The target is ribosomal protein S6 from Lasiosphaeria: MLYEVIGMVRQGNLNEVKELVLIAGKTVLQQGGVIRDIKNWGTFMLPSSASLNQVRHTRAHYFLMRYDASTKTHREVYRELARDPRVIRATGVTLGNNKLETLSKFGPMNWRRMD

The starting binder is a nanobody, numbered sequentially along its chain: QVQLVESGGGLVQAGGSLRLSCAASGNLSEILSMGWYRQTPGSQRELVATIGGDLSSGAGNTNYVDSVKGRFTISGDNAKNTVYLQMSSLKPEDTAVYYCNLQDFDTDPIDLVNYWGQGTQVTVSS

All structures and outcomes described here are computed predictions, and none has been checked by experiment.

The first design swaps T to P at position 107, in the binder's CDR3, and is predicted to be tolerated. Threonine rests against target K18. Proline keeps that contact and adds a hydrogen bond from its backbone, while binder I110 picks up target V21. These additions bring no clear benefit, so the starting binder remains the current lead.

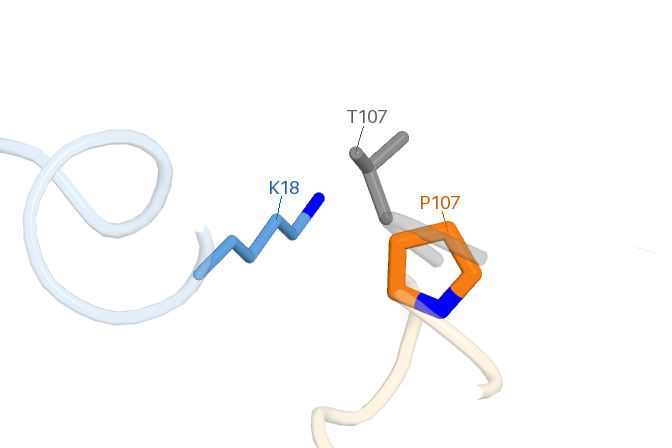
T to P at position 107 beside target K18, with the old side chain in gray, the new one in orange and the target in blue. These views use one predicted model apiece and draw its polar contacts as dashes; the text follows the consensus of the predictions, so the two can differ.

Three CDR3 swaps come together: Q to V at position 103, T to Y at position 107 and N to D at position 114. The combination is predicted to be damaging and is dropped. In the current lead, these positions respectively hydrogen-bond to the backbone of target I35, lie against K18 and graze R36. The variant has no reliable pose. Valine cannot make glutamine's side-chain hydrogen bond, which is one possible cost among the three swaps.

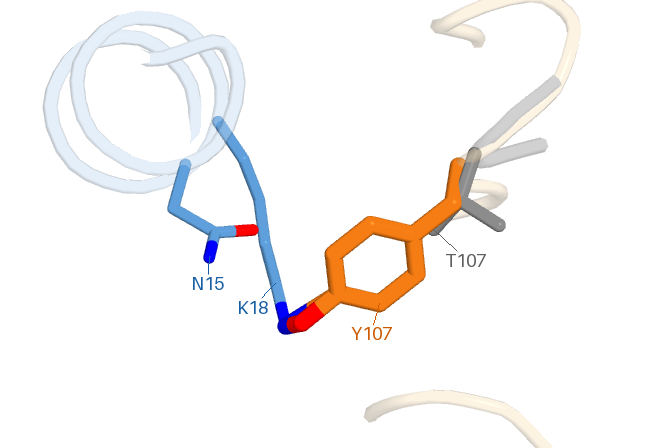
T to Y at position 107, with target N15 and K18.

Swapping S to L at position 33 in CDR1, T to K at position 50 in CDR2 and Q to F at position 103 is predicted to be damaging. Binder S33 normally touches target L29, while T50 has no stable partner. The new contacts are uncertain, but phenylalanine cannot supply the hydrogen bond to target I35 either. That suggests Q103 matters without isolating it, and none of these swaps is kept.

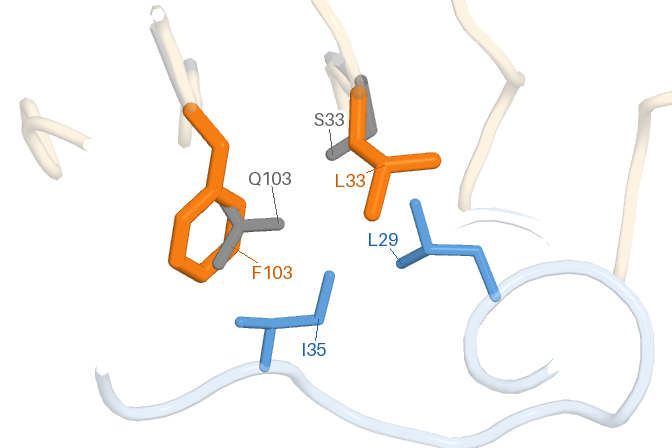
Q to F at position 103 and S to L at position 33, overlaid on the earlier pose with target L29 and I35.

On its own, N to R at position 114 is predicted to be damaging. Asparagine only brushes target R36, and the variant cannot be placed with confidence. A long, positive side chain near that arginine may be repelled, so the current lead keeps N114.

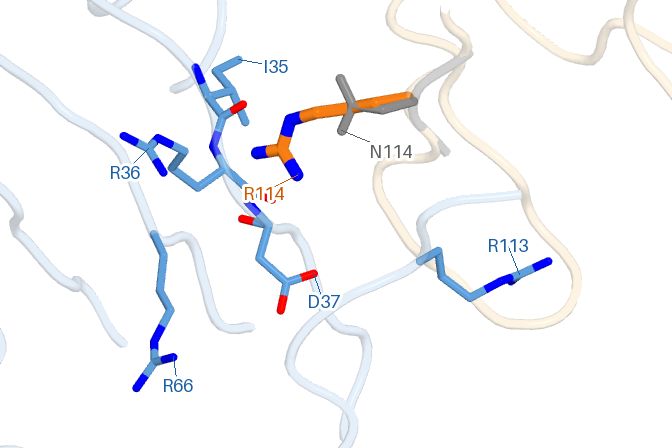
N to R at position 114, overlaid on the earlier pose near target R36, D37, R66 and R113.

The next design swaps F to Y at position 105 in CDR3, which is predicted to be damaging. Phenylalanine sits among target K18, V21, L22 and I38, a largely nonpolar patch where a helix meets a strand. No dependable pose emerges for tyrosine, whose hydroxyl may crowd the patch or be buried without a partner. F105 stays.

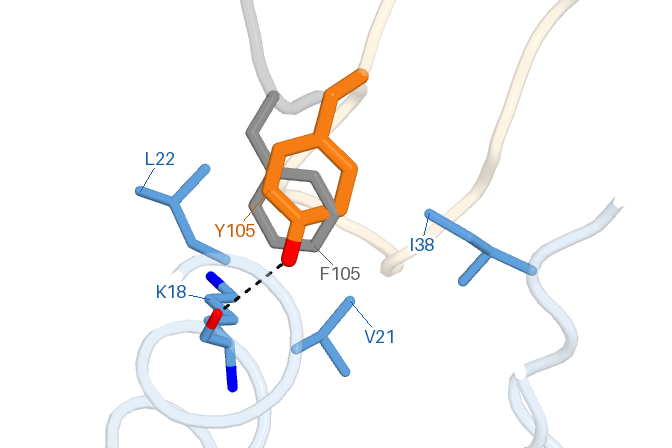
F to Y at position 105, among target K18, V21, L22 and I38.

Further along CDR3, I to N at position 110 is predicted to be damaging and is set aside. Isoleucine nestles against target L14, V17, K18 and N40, and its backbone hydrogen-bonds to that of N40. The variant's placement is unresolved, but a polar amide is probably a poor substitute for hydrocarbon against leucine and valine.

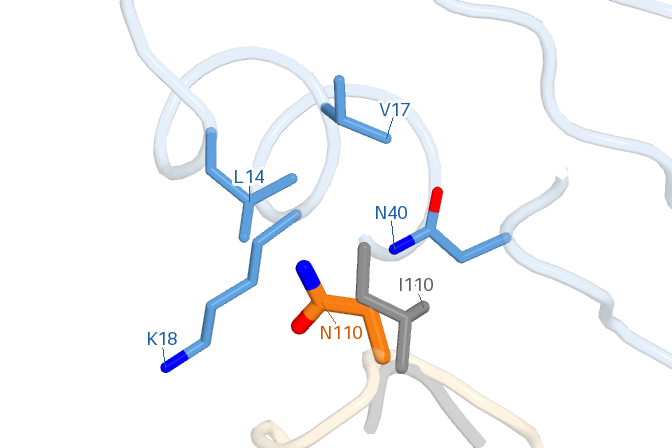
I to N at position 110, with target L14, V17, K18 and N40.

A swap of L to I at position 112, also in CDR3, is predicted to be damaging. Leucine lies across target I35, D37 and I38 on the strand, while the isoleucine design has no trustworthy pose. The two residues share size and nonpolar character, so the likely issue is shape: isoleucine branches closer to the backbone. L112 is retained.

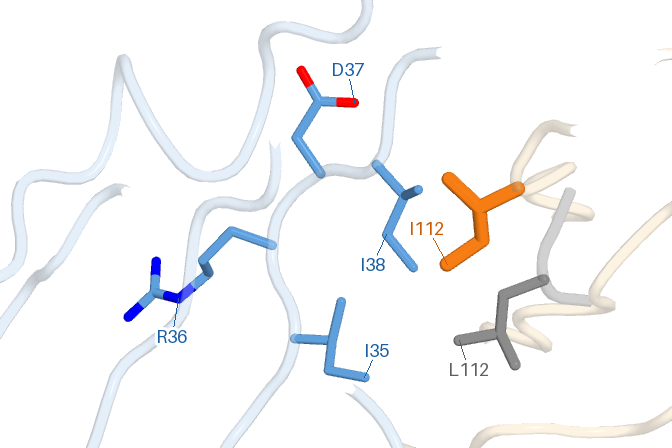
L to I at position 112, along target I35, R36, D37 and I38.

In CDR1, E to Y at position 30 is predicted to be tolerated. Glutamate contacts target L22, but the variant's pose is too uncertain to say whether the ring does the same. With no clear gain, the current lead is unchanged.

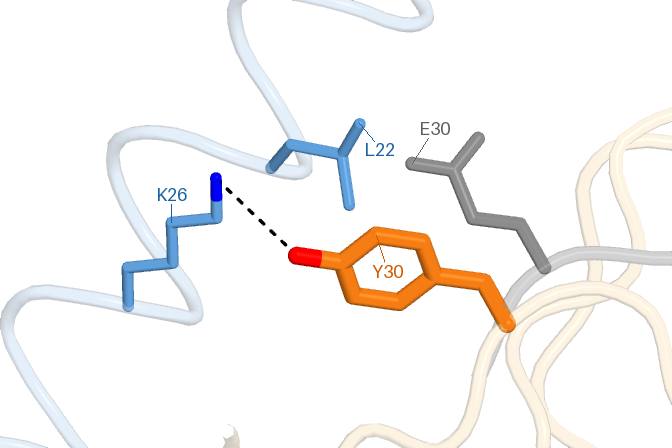
E to Y at position 30, near target L22 and K26.

In CDR2, G to Y at position 53 is predicted to be advantageous, and this design becomes the current lead. Neither residue holds a steady contact with the target. The pose shifts, and binder S33 loses its contact with target L29. Direct contacts do not explain the gain, though replacing a flexible glycine may change the shapes the loop prefers.

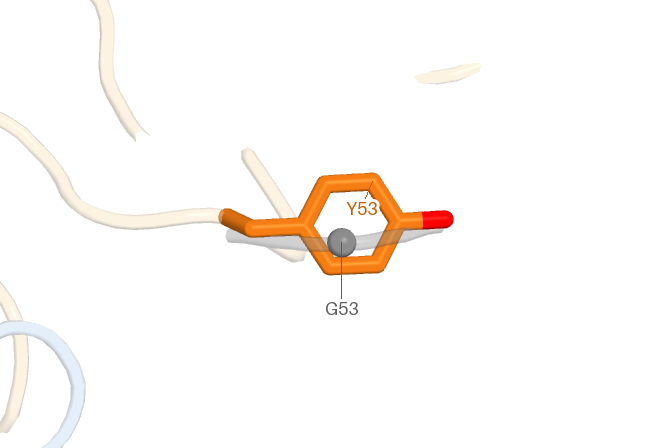
G to Y at position 53, with no target residue close enough to be drawn.

The next design combines G to P at position 58 in CDR2 with F to L at position 105 and D to E at position 111 in CDR3. It is predicted to be strongly advantageous, and all three swaps enter the current lead. Position 58 has no lasting target contact before or after. Leucine meets target V21, L22 and I38, just as phenylalanine does in the shifted pose, and position 111 gives up a faint touch on I38. Such similar contacts leave the large gain unexplained. Leucine may fit the patch better, or proline may stiffen CDR2, but no single swap can take the credit.

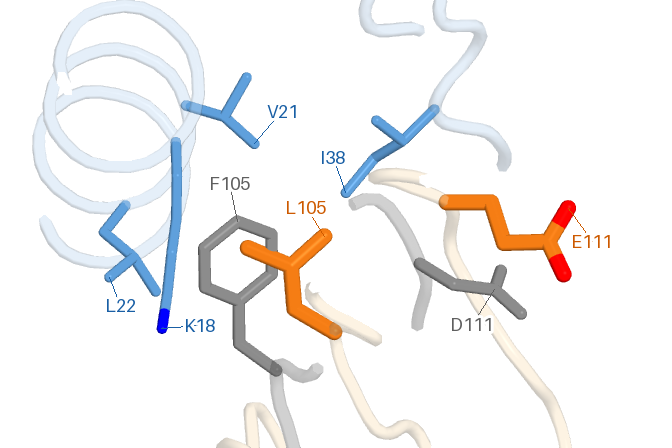
F to L at position 105 and D to E at position 111, with target K18, V21, L22 and I38.

Together, L to I at position 28, E to R at position 30 and L to F at position 105 are predicted to be severely damaging, and they are discarded. Position 28, in CDR1, has no steady partner either way. Binder E30 has a salt bridge with target K26 in the current lead; arginine still touches L22 but brings a positive charge next to that lysine. Phenylalanine keeps leucine's contacts and adds target K18. Elsewhere, binder Y53 gains target K26, binder N63 trades target V34 for G32, and binder N61 loses target Q30. Charge repulsion and the return of the larger ring are both plausible causes, and this design cannot separate them.

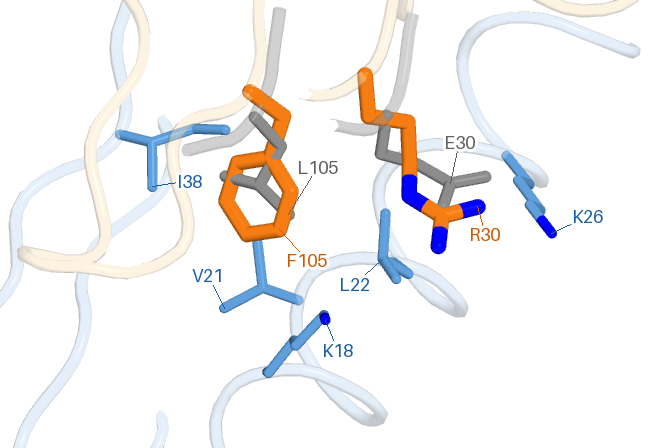
L to F at position 105 and E to R at position 30, with target K18, V21, L22, K26 and I38.

Swapping P to R at position 109 in CDR3 is predicted to be advantageous, giving a new current lead. Proline scarcely reaches target N40, whereas arginine hydrogen-bonds to it through the backbone, and neighboring binder I110 gains target V21. Replacing proline frees a backbone NH and relaxes the loop, so the benefit may owe more to the main chain than to arginine's charge.

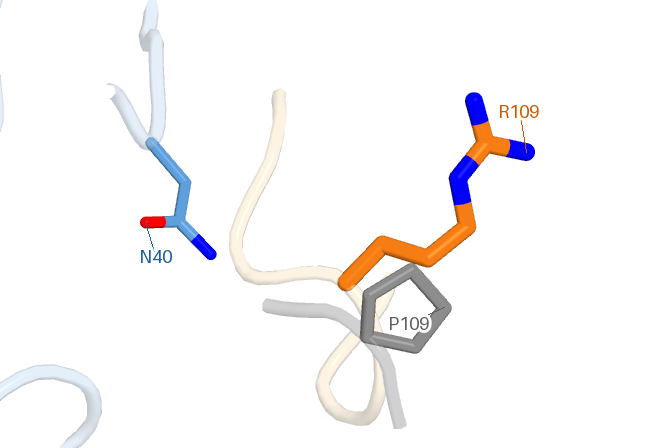
P to R at position 109, beside target N40.

At the end of CDR3, Y to W at position 115 is predicted to be tolerated. Tyrosine leans on target M114; with tryptophan, the pose shifts and that contact is no longer steady. The larger ring offers no evident advantage and is not carried forward.

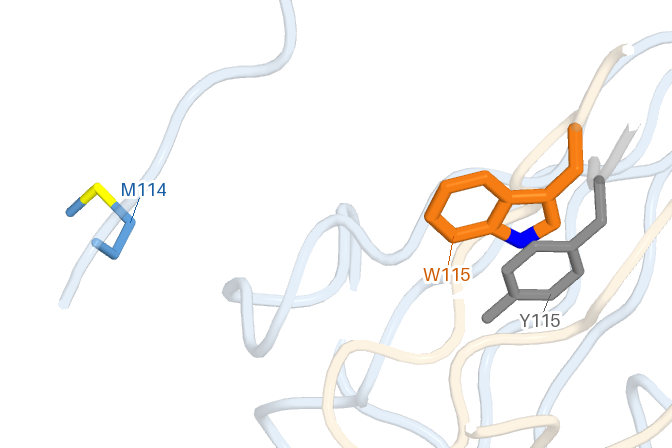
Y to W at position 115, near target M114.

A design with Y to F at position 53, D to S at position 54 and L to K at position 112 is predicted to be severely damaging and is dropped. In the current lead, binder Y53 makes a backbone hydrogen bond to target Q30, which D54 lightly touches. Binder L112 covers target I35, D37 and I38 and pairs backbone to backbone with I38. The variant yields no credible pose. Placing a charge against two isoleucines is a likely cost, consistent with the earlier sensitivity of position 112, although the CDR2 swaps may contribute.

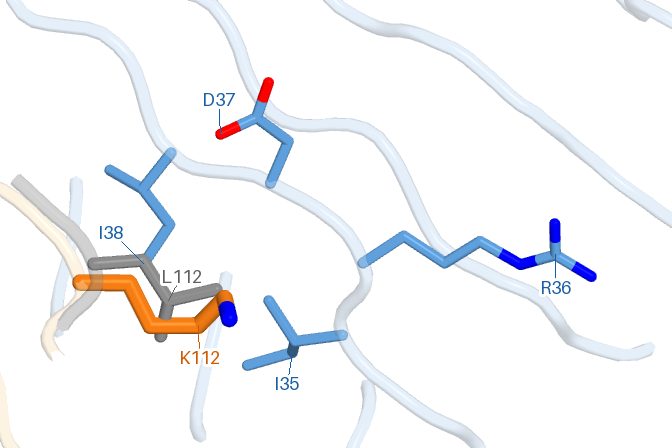
L to K at position 112, along target I35, R36, D37 and I38.

The single swap of E to T at position 111 is predicted to be tolerated. Glutamate skims target I38, and threonine skims both I38 and N40. Such marginal contact suggests some freedom at this position. The current lead keeps E111.

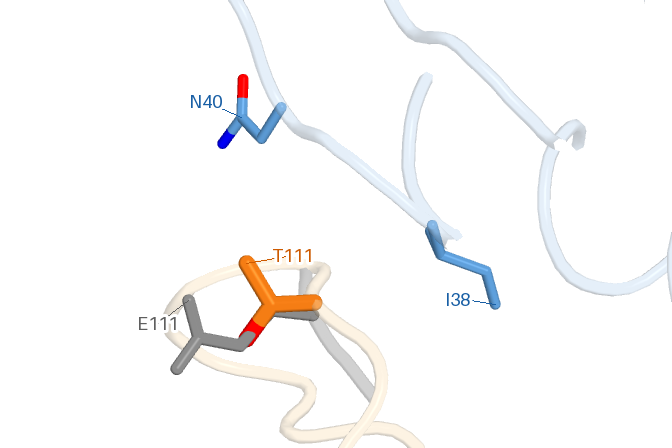
E to T at position 111, with target I38 and N40.

Swapping Y to F at position 115 is predicted to be tolerated, leaving the current lead in place. Phenylalanine, like tryptophan, loses the steady contact with target M114 at no clear cost, so that contact probably contributes little.

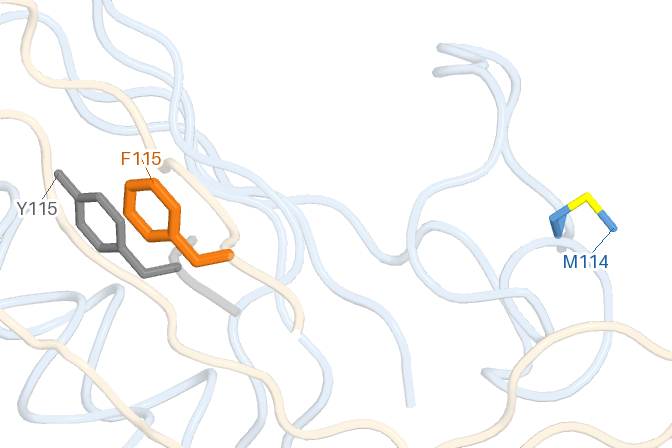
Y to F at position 115, near target M114.

Combining D to S at position 54, N to E at position 114 and Y to F at position 115 is predicted to be damaging, and the design is not adopted. The first two positions lose faint contacts with target Q30 and R112, and the third loses M114. Binder Y53 gains target K26, but E30 loses its salt bridge to that lysine, and binder framework residues L47 and N61 come away from target V34 and Q30. Since F115 alone is tolerated, the cost probably comes from the other swaps or from the combination, perhaps through these indirect losses.

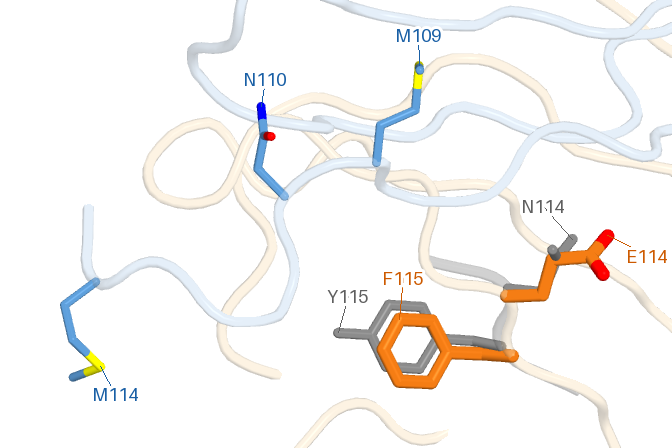
N to E at position 114 and Y to F at position 115, with target M109, N110 and M114.

The best design overall carries G to Y at position 53, G to P at position 58, F to L at position 105, P to R at position 109 and D to E at position 111. Relative to the start, this set is predicted to be strongly advantageous, and its interface is modelled with confidence.

Its sequence is: QVQLVESGGGLVQAGGSLRLSCAASGNLSEILSMGWYRQTPGSQRELVATIGYDLSSPAGNTNYVDSVKGRFTISGDNAKNTVYLQMSSLKPEDTAVYYCNLQDLDTDRIELVNYWGQGTQVTVSS

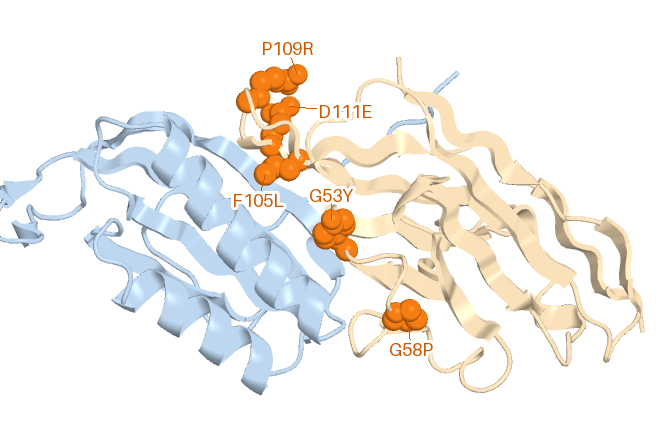
The final complex, with the target in pale blue, the binder in pale orange and the side chains that differ from the start as orange spheres.

The predictions favor a binder whose CDR3 lays nonpolar side chains across the target's helix and neighboring strand. Binder L105 covers target V21, L22 and I38; binder I110 covers target L14, V17, K18, V21 and N40; and binder L112 covers target I35, D37 and I38. Hydrogen bonds hold the loop along the strand, from binder Q103 to the backbone of target I35 and from the backbones of binder L112 and R109 to target I38 and N40. Arginine is favored over proline at position 109, while support for Q103 and L105 comes only from combined swaps.

Around that core, the predictions favor tyrosine over glycine at binder position 53, with P58 part of an advantageous combination. Binder E30 complements target K26 in the final pose, although tyrosine is tolerated there in the starting binder. Positions 111 and 115 accept some variation. The swaps to avoid are tyrosine at 105, asparagine at 110, isoleucine at 112 and arginine at 114, each predicted to be damaging alone. Positive charges at 30 and 112 and acidic residues at 114 are also suspect, though they appear only alongside other swaps.